Tuning an antibody against ABC-three component system middle component 6

The target is ABC-three component system middle component 6, from the bacterium Leptospira meyeri. The site of interest combines a helical surface, where hydrophobic and polar side chains mix, with nearby loops and the C-terminal end of the sequence shown.

Target sequence: MIMPSKVIKPKDSLVNIGHSIIQILITESRSIDELLEILQNGSLSIDLEKLYLTLNFLFQIDLIEIEDETQKIILKQPQI

The binder is an antibody Fv, made of a heavy and a light variable domain, and it starts as: VH: EVQLVESGGGLVQPGGSLRLSCAASGFTFSSNYMSWVRQAPGKGLEWVSVIYNGGSTNYADSVKGRFTISRHNSKNTLYLQMNSLRAEDTAVYYCARGSYPMGVWGQGTTVTVSS VL: DIVMTQSPSFLSASVGDRVTITCRASQGEGESFVAWYQQKPGKAPKLLIYANDFLASGVPSRFSGSGSGTEFTLTISSLQPEDFATYYCQQVGLGSPATFGQGTKLEIK

Modelled complex:
Amino acid sequence: MIMPSKVIKPKDSLVNIGHSIIQILITESRSIDELLEILQNGSLSIDLEKLYLTLNFLFQIDLIEIEDETQKIILKQPQI
Amino acid sequence: EVQLVESGGGLVQPGGSLRLSCAASGFTFSSNYMSWVRQAPGKGLEWVSVIYNGGSTNYADSVKGRFTISRHNSKNTLYLQMNSLRAEDTAVYYCARGSYPMGVWGQGTTVTVSS
Amino acid sequence: DIVMTQSPSFLSASVGDRVTITCRASQGEGESFVAWYQQKPGKAPKLLIYANDFLASGVPSRFSGSGSGTEFTLTISSLQPEDFATYYCQQVGLGSPATFGQGTKLEIK
């Protein structure tokens, strides 16, 4: 009678999670633990594994770096 | 002020070689990915190559095996060695900081491959 | 191999017009960020938008980006004389090389 709805998970994609991370970092650098907490308090279904995969993607495309002394993640905002 | 300045373009015959240089200033060169992008006359942008800050590289299929990207971090200089040049390699060659997005660009150097 | 197709290839518009340029990926993987660049004749490209909808520093707020999946859009809300240029999208995805669209030339009507 009721058809199962198609599960669309744009919020679970690495790009969508990455977009949310950029939004957090544009205002302030964050540790990995802080990022996970903020994302989980939002509406994202995310675990540490998916967070690491997303951070690795952002790192590979040169959007983020890690501050050596604080171990916080910093957005590398493009300069014009 | 952040600057990228390309040099080394010129006229070369098919099958020839050229080496392009890109002098960088105003930022920590060794901490940044660097790219080459080319633009044939009247055409769009074509990504050519990237070198990561750890030294690994990637190339467009059209240039793989013929072009070699490299960097000299202490000289703040990016290079593109172009071998076995073809007419379709004729373009303005830009160096750019980053792979995505590319926020800083040089003004380009022109390579013409013609008999 | 992901091909980015821009539409339209040419656009004629007047100062004050709202302009929309579309960039479409050949495959719908849903794992792409898109950037937009402006290029004037004889000049290097200039970054406008990154990560689909983030405005690059110093870019006027009349520029905006949107889209996800396979379709991405650059909008200029009120066209100014200095906006007549060629616009390029660039995509990057997991495991794919960065690629550019073929460009959209925006001309004065």

Every effect on binding described here comes from a calculation on computed structures, and nothing is measured. Binder residues carry H: or L: for the heavy or light chain, while target residues have no prefix. Numbering runs sequentially along each chain and follows no antibody scheme. Each variant is built on the baseline, the best design so far, and compared with it.

Problem: L:S57 in CDR-L2 only grazes P78 and I80 in the target's tail. How does S to K at position L:57 change predicted affinity?

Solution: It probably leaves it unchanged, so the baseline stays. The lysine reaches Q79 and rests against it, but that contact seems to add little.

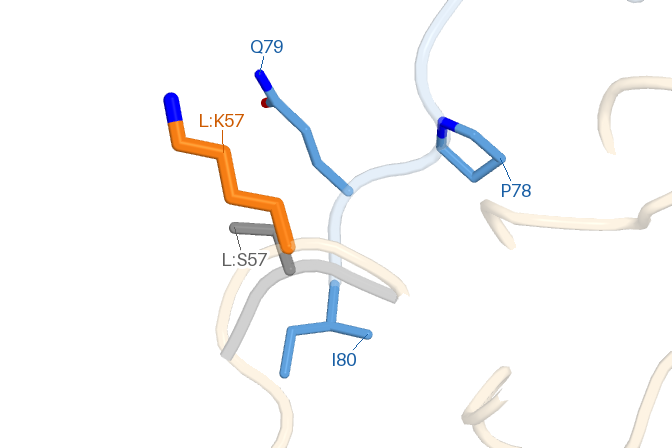
S to K at position L:57 beside P78, Q79 and I80, with the old side chain gray, the new one orange and target residues blue. Each close-up shows one of several predicted models, with close polar atoms joined by dashes; a bond that most other predictions lack is treated as absent in the text.

Problem: H:Y33 in CDR-H1 hydrogen bonds to the backbone of F59 and lies against Q60 and D62. Does Y to F at position H:33 make a better or a worse predicted binder?

Solution: Neither; it stays comparable, and the tyrosine remains. Phenylalanine keeps the D62 contact but loses Q60 and, lacking a hydroxyl, the hydrogen bond. That bond apparently contributes little overall.

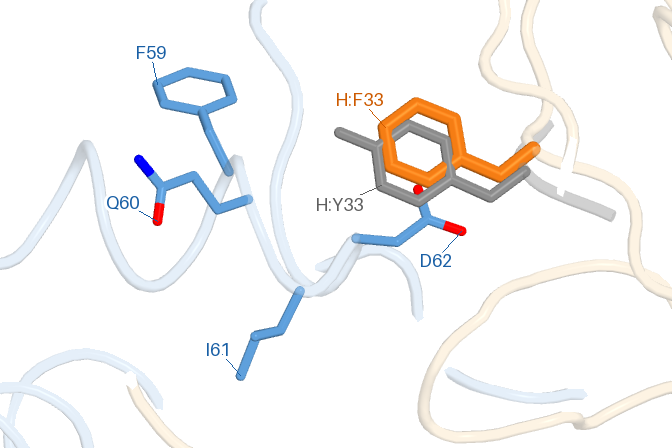
Y to F at position H:33, with F59, Q60, I61 and D62.

Problem: L:F54 in CDR-L2 lies along a target helix, against H19, I22, Q23 and I26. Suppose we make F to Q at position L:54. Is the binder expected to become poorer?

Solution: Yes, it is predicted to be poorer, and the mutation is dropped. Glutamine holds on to I26 alone. Elsewhere, H:Y100 picks up L63 and H:Y33 loses Q60. A flexible polar side chain probably cannot cover this helical face as the flat, hydrophobic ring does.

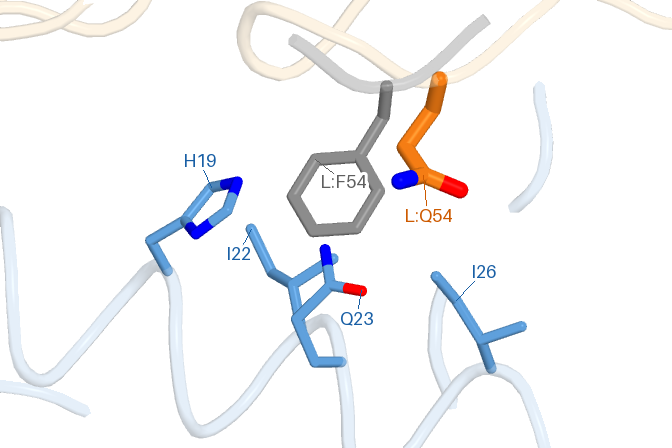
F to Q at position L:54, with H19, I22, Q23 and I26.

Problem: L:E31 in CDR-L1 sits against V15. What does E to Q at position L:31 do to computed affinity?

Solution: It probably leaves it where it is, and the baseline stands. Glutamine only brushes S13 and V15, which suggests that neither the negative charge nor the closer contact matters much here.

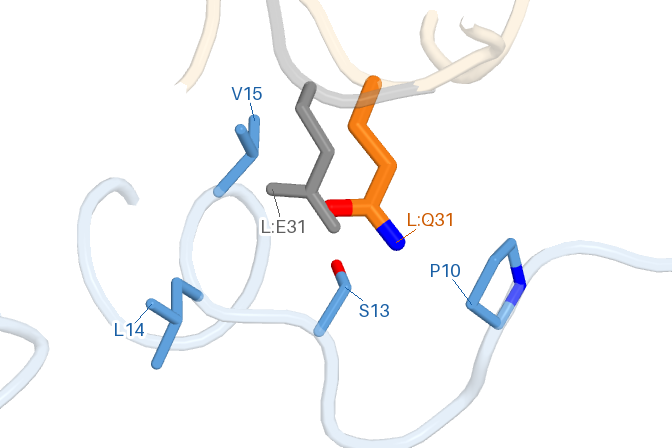
E to Q at position L:31, with P10, S13, L14 and V15.

Problem: H:R97, at the base of CDR-H3, makes a glancing contact with Q79. Is the modelled binder better or worse with R to F at position H:97?

Solution: Neither, so the arginine stays. Phenylalanine finds no lasting contact with the target, although H:V104 now meets Q79 and I80. That shift brings no clear predicted benefit.

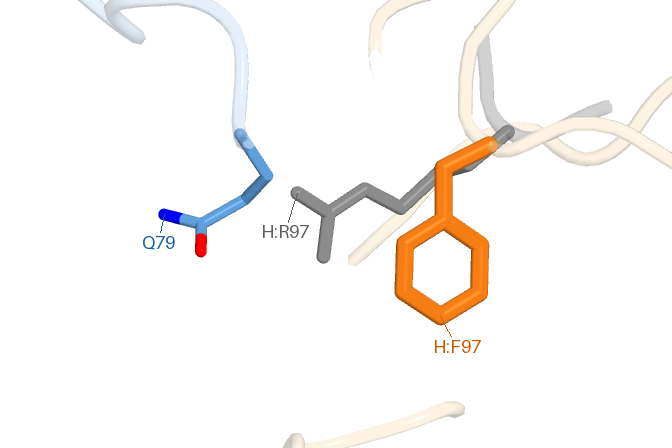
R to F at position H:97, with Q79.

Problem: H:N32 in CDR-H1 lightly touches D62 and K76. Suppose N to E at position H:32 is present. Does predicted binding suffer?

Solution: No, it is about as good as before, and the baseline holds. Glutamate forms a salt bridge with K76 but also brings its negative charge close to D62. Attraction and repulsion may roughly cancel.

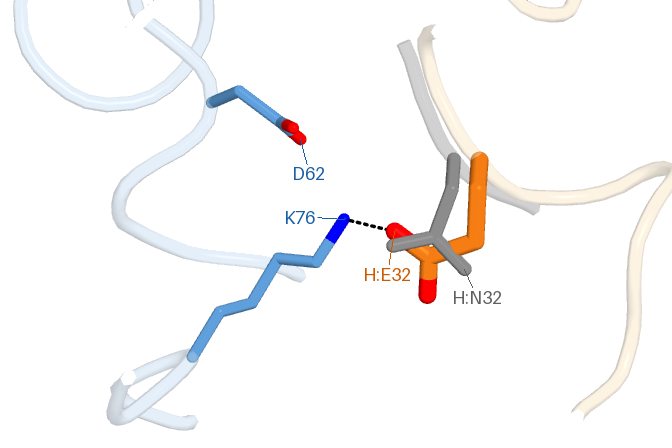
N to E at position H:32, with D62 and K76.

Problem: L:G30 in CDR-L1 skims S13 and V15, and L:S57 skims P78 and I80. How do G to I at position L:30 and S to I at position L:57 together change predicted affinity?

Solution: They probably raise it, and both enter the baseline. L:I30 has no stable contact with the target, while L:I57 settles against Q77 and Q79. A branched hydrophobic side chain may fit the tail better than serine or the earlier lysine. Still, L:I30 could act through the shape of its loop, and neither mutation is tested alone, so the credit belongs to the pair.

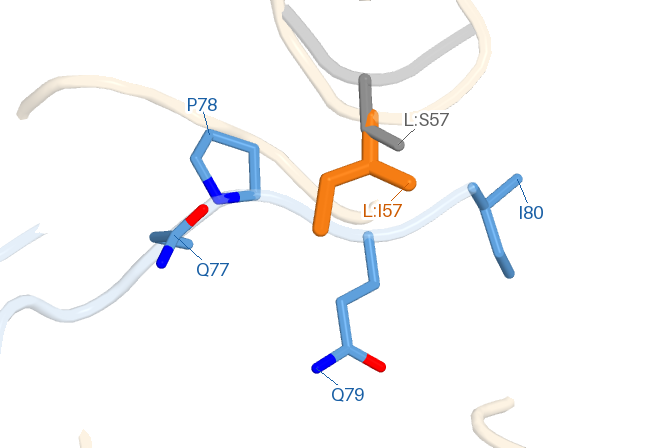
S to I at position L:57, with Q77, P78, Q79 and I80.

Problem: H:Y100 in CDR-H3 leans on the hydrophobic I61 and L63. Does Y to G at position H:100 give a better or a worse binder in the calculation?

Solution: A better predicted binder, which becomes the baseline. Glycine makes only faint contact with I61 and D62. Meanwhile L:L94 gains Q60, and H:Y33 loses its hydrogen bond to F59. These contacts do not explain the gain, though a smaller, more flexible residue might let the loop sit more comfortably.

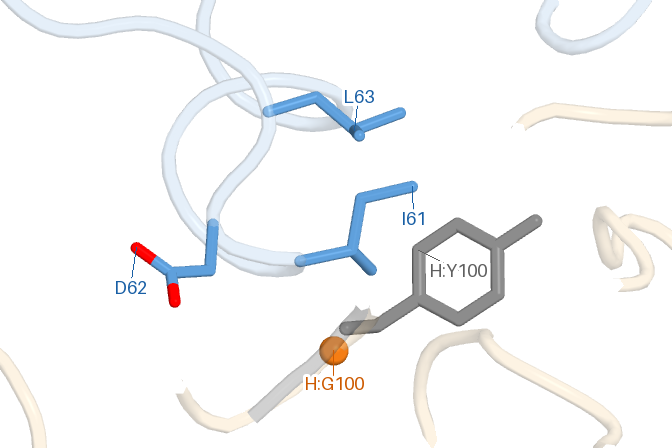
Y to G at position H:100, with I61, D62 and L63.

Problem: In this baseline, H:Y33 rests against D62 alone. Suppose we introduce Y to G at position H:33. Is the result a poorer predicted binder?

Solution: No, a better one, and the mutation is carried forward. The glycine backbone hydrogen bonds to D62. H:N32 and the backbone of H:S31 bond to K76, and H:Y52 meets Q60, while L:F33 loses L63. Since phenylalanine made little difference earlier, the ring's bulk may be what keeps this loop from its polar partners.

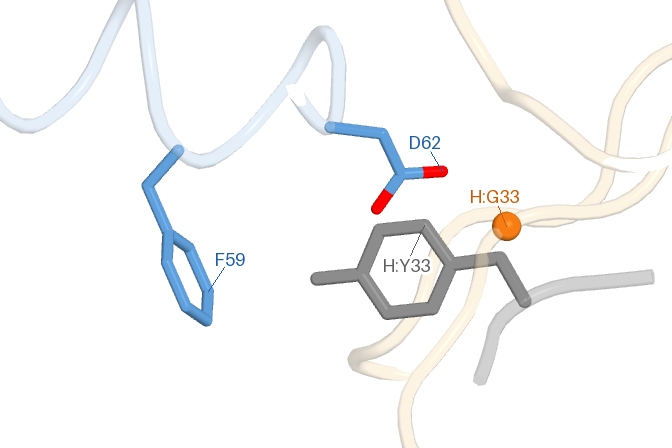
Y to G at position H:33, with F59 and D62.

Problem: The framework residue L:Y50 contacts L63 and P78, and L:F54 covers H19, I22, Q23 and I26. How does expected affinity respond to Y to D at position L:50 combined with F to Y at position L:54?

Solution: It probably falls a long way, and neither mutation is kept. The variant cannot be placed reliably on the target, so its contacts are unknown. Putting a charge beside hydrophobic L63 and P78 is a plausible cause, but the added hydroxyl at L:54 may also contribute.

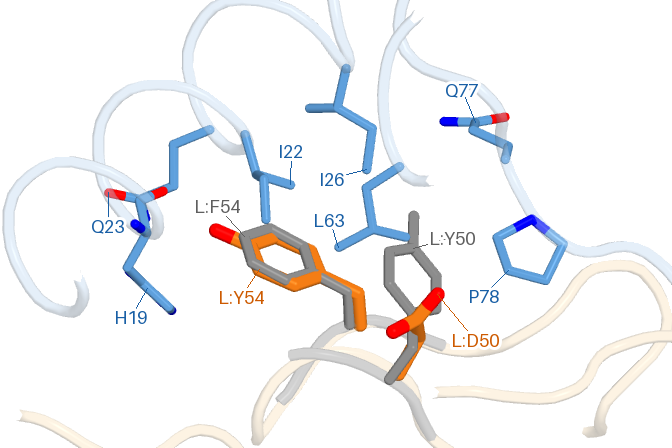
Y to D at position L:50 and F to Y at position L:54, laid onto the earlier design's pose, with H19, I22, Q23, I26, L63, Q77 and P78.

Problem: H:S31 in CDR-H1 hydrogen bonds to K76 through its backbone, and L:S32 in CDR-L1 just reaches V15. Do S to K at position H:31 and S to Y at position L:32 make the predicted binder better or worse?

Solution: Neither; it remains comparable, and both serines stay. Lysine keeps the backbone bond, which needs no particular side chain, and tyrosine still hardly meets V15. L:E31 gains packing and a hydrogen bond with L14, perhaps offsetting the loss of the H:S99 bond to D62 and the L:F33 contact with L58.

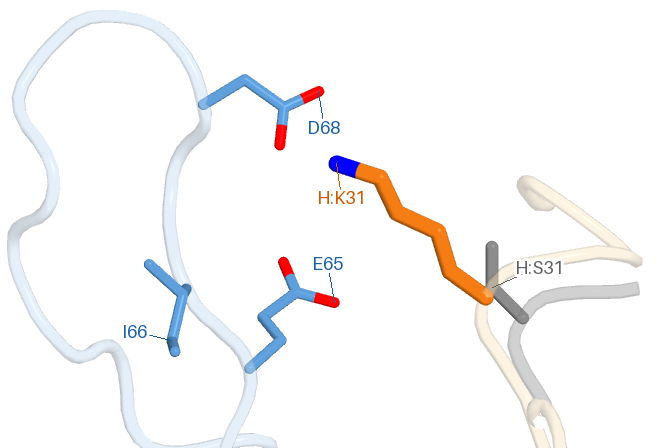
S to K at position H:31, with E65, I66 and D68.

Problem: L:L94 in CDR-L3 presses against F57. Suppose it undergoes L to V at position L:94. Does modelled binding weaken?

Solution: No, it is about as good as before, and the baseline is unchanged. Valine also reaches F57, so a somewhat smaller hydrophobic side chain appears sufficient.

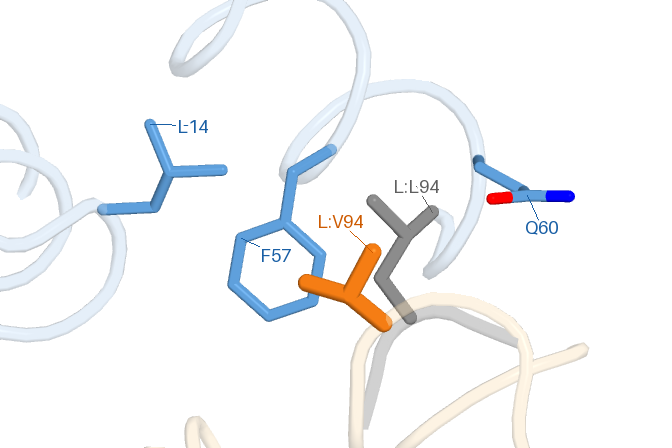
L to V at position L:94, with L14, F57 and Q60.

Problem: L:D53 in CDR-L2 lies against H19 and hydrogen bonds to it. How does D to S at position L:53 alter predicted affinity?

Solution: It probably makes no real difference, and the aspartate stays. Serine gives up the packing but keeps the hydrogen bond, suggesting that H19 does not need a charged partner.

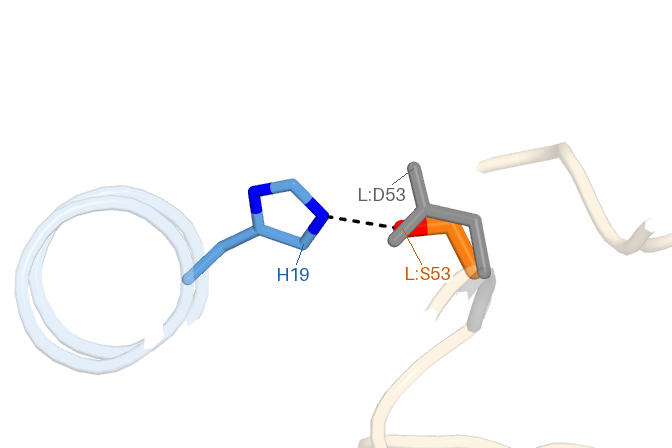
D to S at position L:53, with H19.

Problem: H:G98 in CDR-H3 grazes D62, while L:Y50 rests on L63 and P78. Should we expect a better or a worse binder from G to K at position H:98 together with Y to D at position L:50?

Solution: A far worse one is predicted, so both are discarded. No trustworthy model of the complex emerges. The aspartate at L:50 now appears in two large losses, which makes it the leading suspect, although lysine could also crowd a spot that held only glycine.

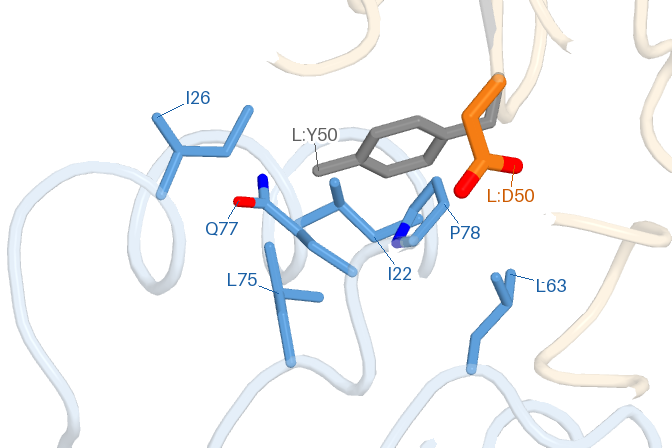
Y to D at position L:50, with I22, I26, L63, L75, Q77 and P78.

Problem: L:Y50 spans L63 and P78, and L:D53 touches and hydrogen bonds to H19. Suppose we pair Y to L at position L:50 with D to E at position L:53. Is the predicted binder poorer?

Solution: Yes, much poorer, and the baseline stays. Glutamate preserves both interactions with H19, whereas leucine keeps P78 but loses L63. L:I57 also loses Q79 and its backbone hydrogen bonds to P78 and I80. New contacts from H:V104 to Q79, L:E31 to L14 and L:F33 to L63 do not compensate. The tyrosine may help hold the target's tail against CDR-L2, though the two mutations cannot be separated here.

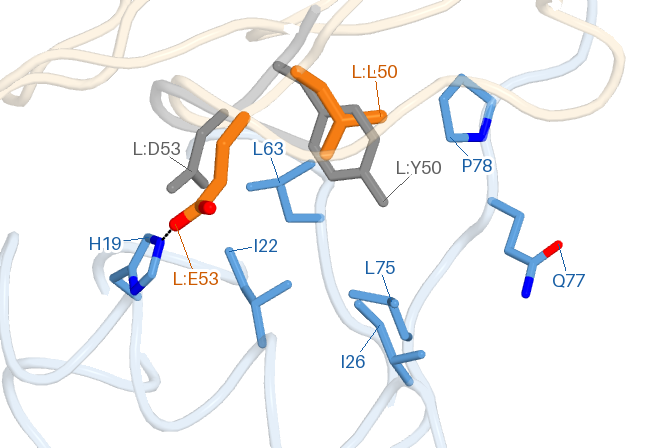
Y to L at position L:50 and D to E at position L:53, with H19, I22, I26, L63, L75, Q77 and P78.

The best design overall carries G to I at position L:30, S to I at position L:57, and Y to G at positions H:33 and H:100. It is predicted to bind far better than the starting antibody, and its interface is modelled with confidence.

Final sequence: VH: EVQLVESGGGLVQPGGSLRLSCAASGFTFSSNGMSWVRQAPGKGLEWVSVIYNGGSTNYADSVKGRFTISRHNSKNTLYLQMNSLRAEDTAVYYCARGSGPMGVWGQGTTVTVSS VL: DIVMTQSPSFLSASVGDRVTITCRASQGEIESFVAWYQQKPGKAPKLLIYANDFLAIGVPSRFSGSGSGTEFTLTISSLQPEDFATYYCQQVGLGSPATFGQGTKLEIK

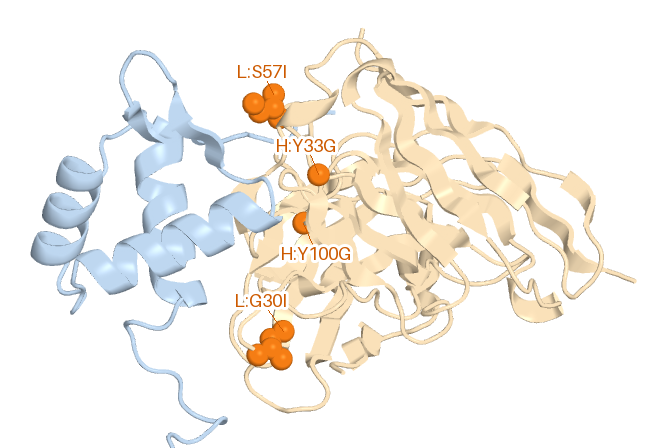
The whole final complex, with the target pale blue, the binder pale orange and side chains that differ from the start as orange spheres.

Against this target, the predictions favor a hydrophobic core built on light-chain aromatics. L:F33, never mutated here, sits among V15, G18, H19, I22, F57, L58 and I61. L:F54 covers the helix from H19 to I26, and L:Y50 links L63 with P78. At the edges, leucine or valine at L:94 serves for F57, and aspartate or serine at L:53 supplies a hydrogen bond to H19. Isoleucine at L:57, favored in combination with L:I30, lies along the tail and pairs its backbone with those of P78 and I80.

On the heavy chain, the predictions favor less bulk. With glycine at H:33 and H:100, the loops hydrogen bond to Q60, I61, D62 and K76, often through their backbones. Changing charges around the rim brings no clear predicted gain. The changes to avoid are trading the L:F54 ring for a polar side chain such as glutamine and, on the evidence of paired mutations only, replacing L:Y50, since every variant without that tyrosine is predicted to bind far worse.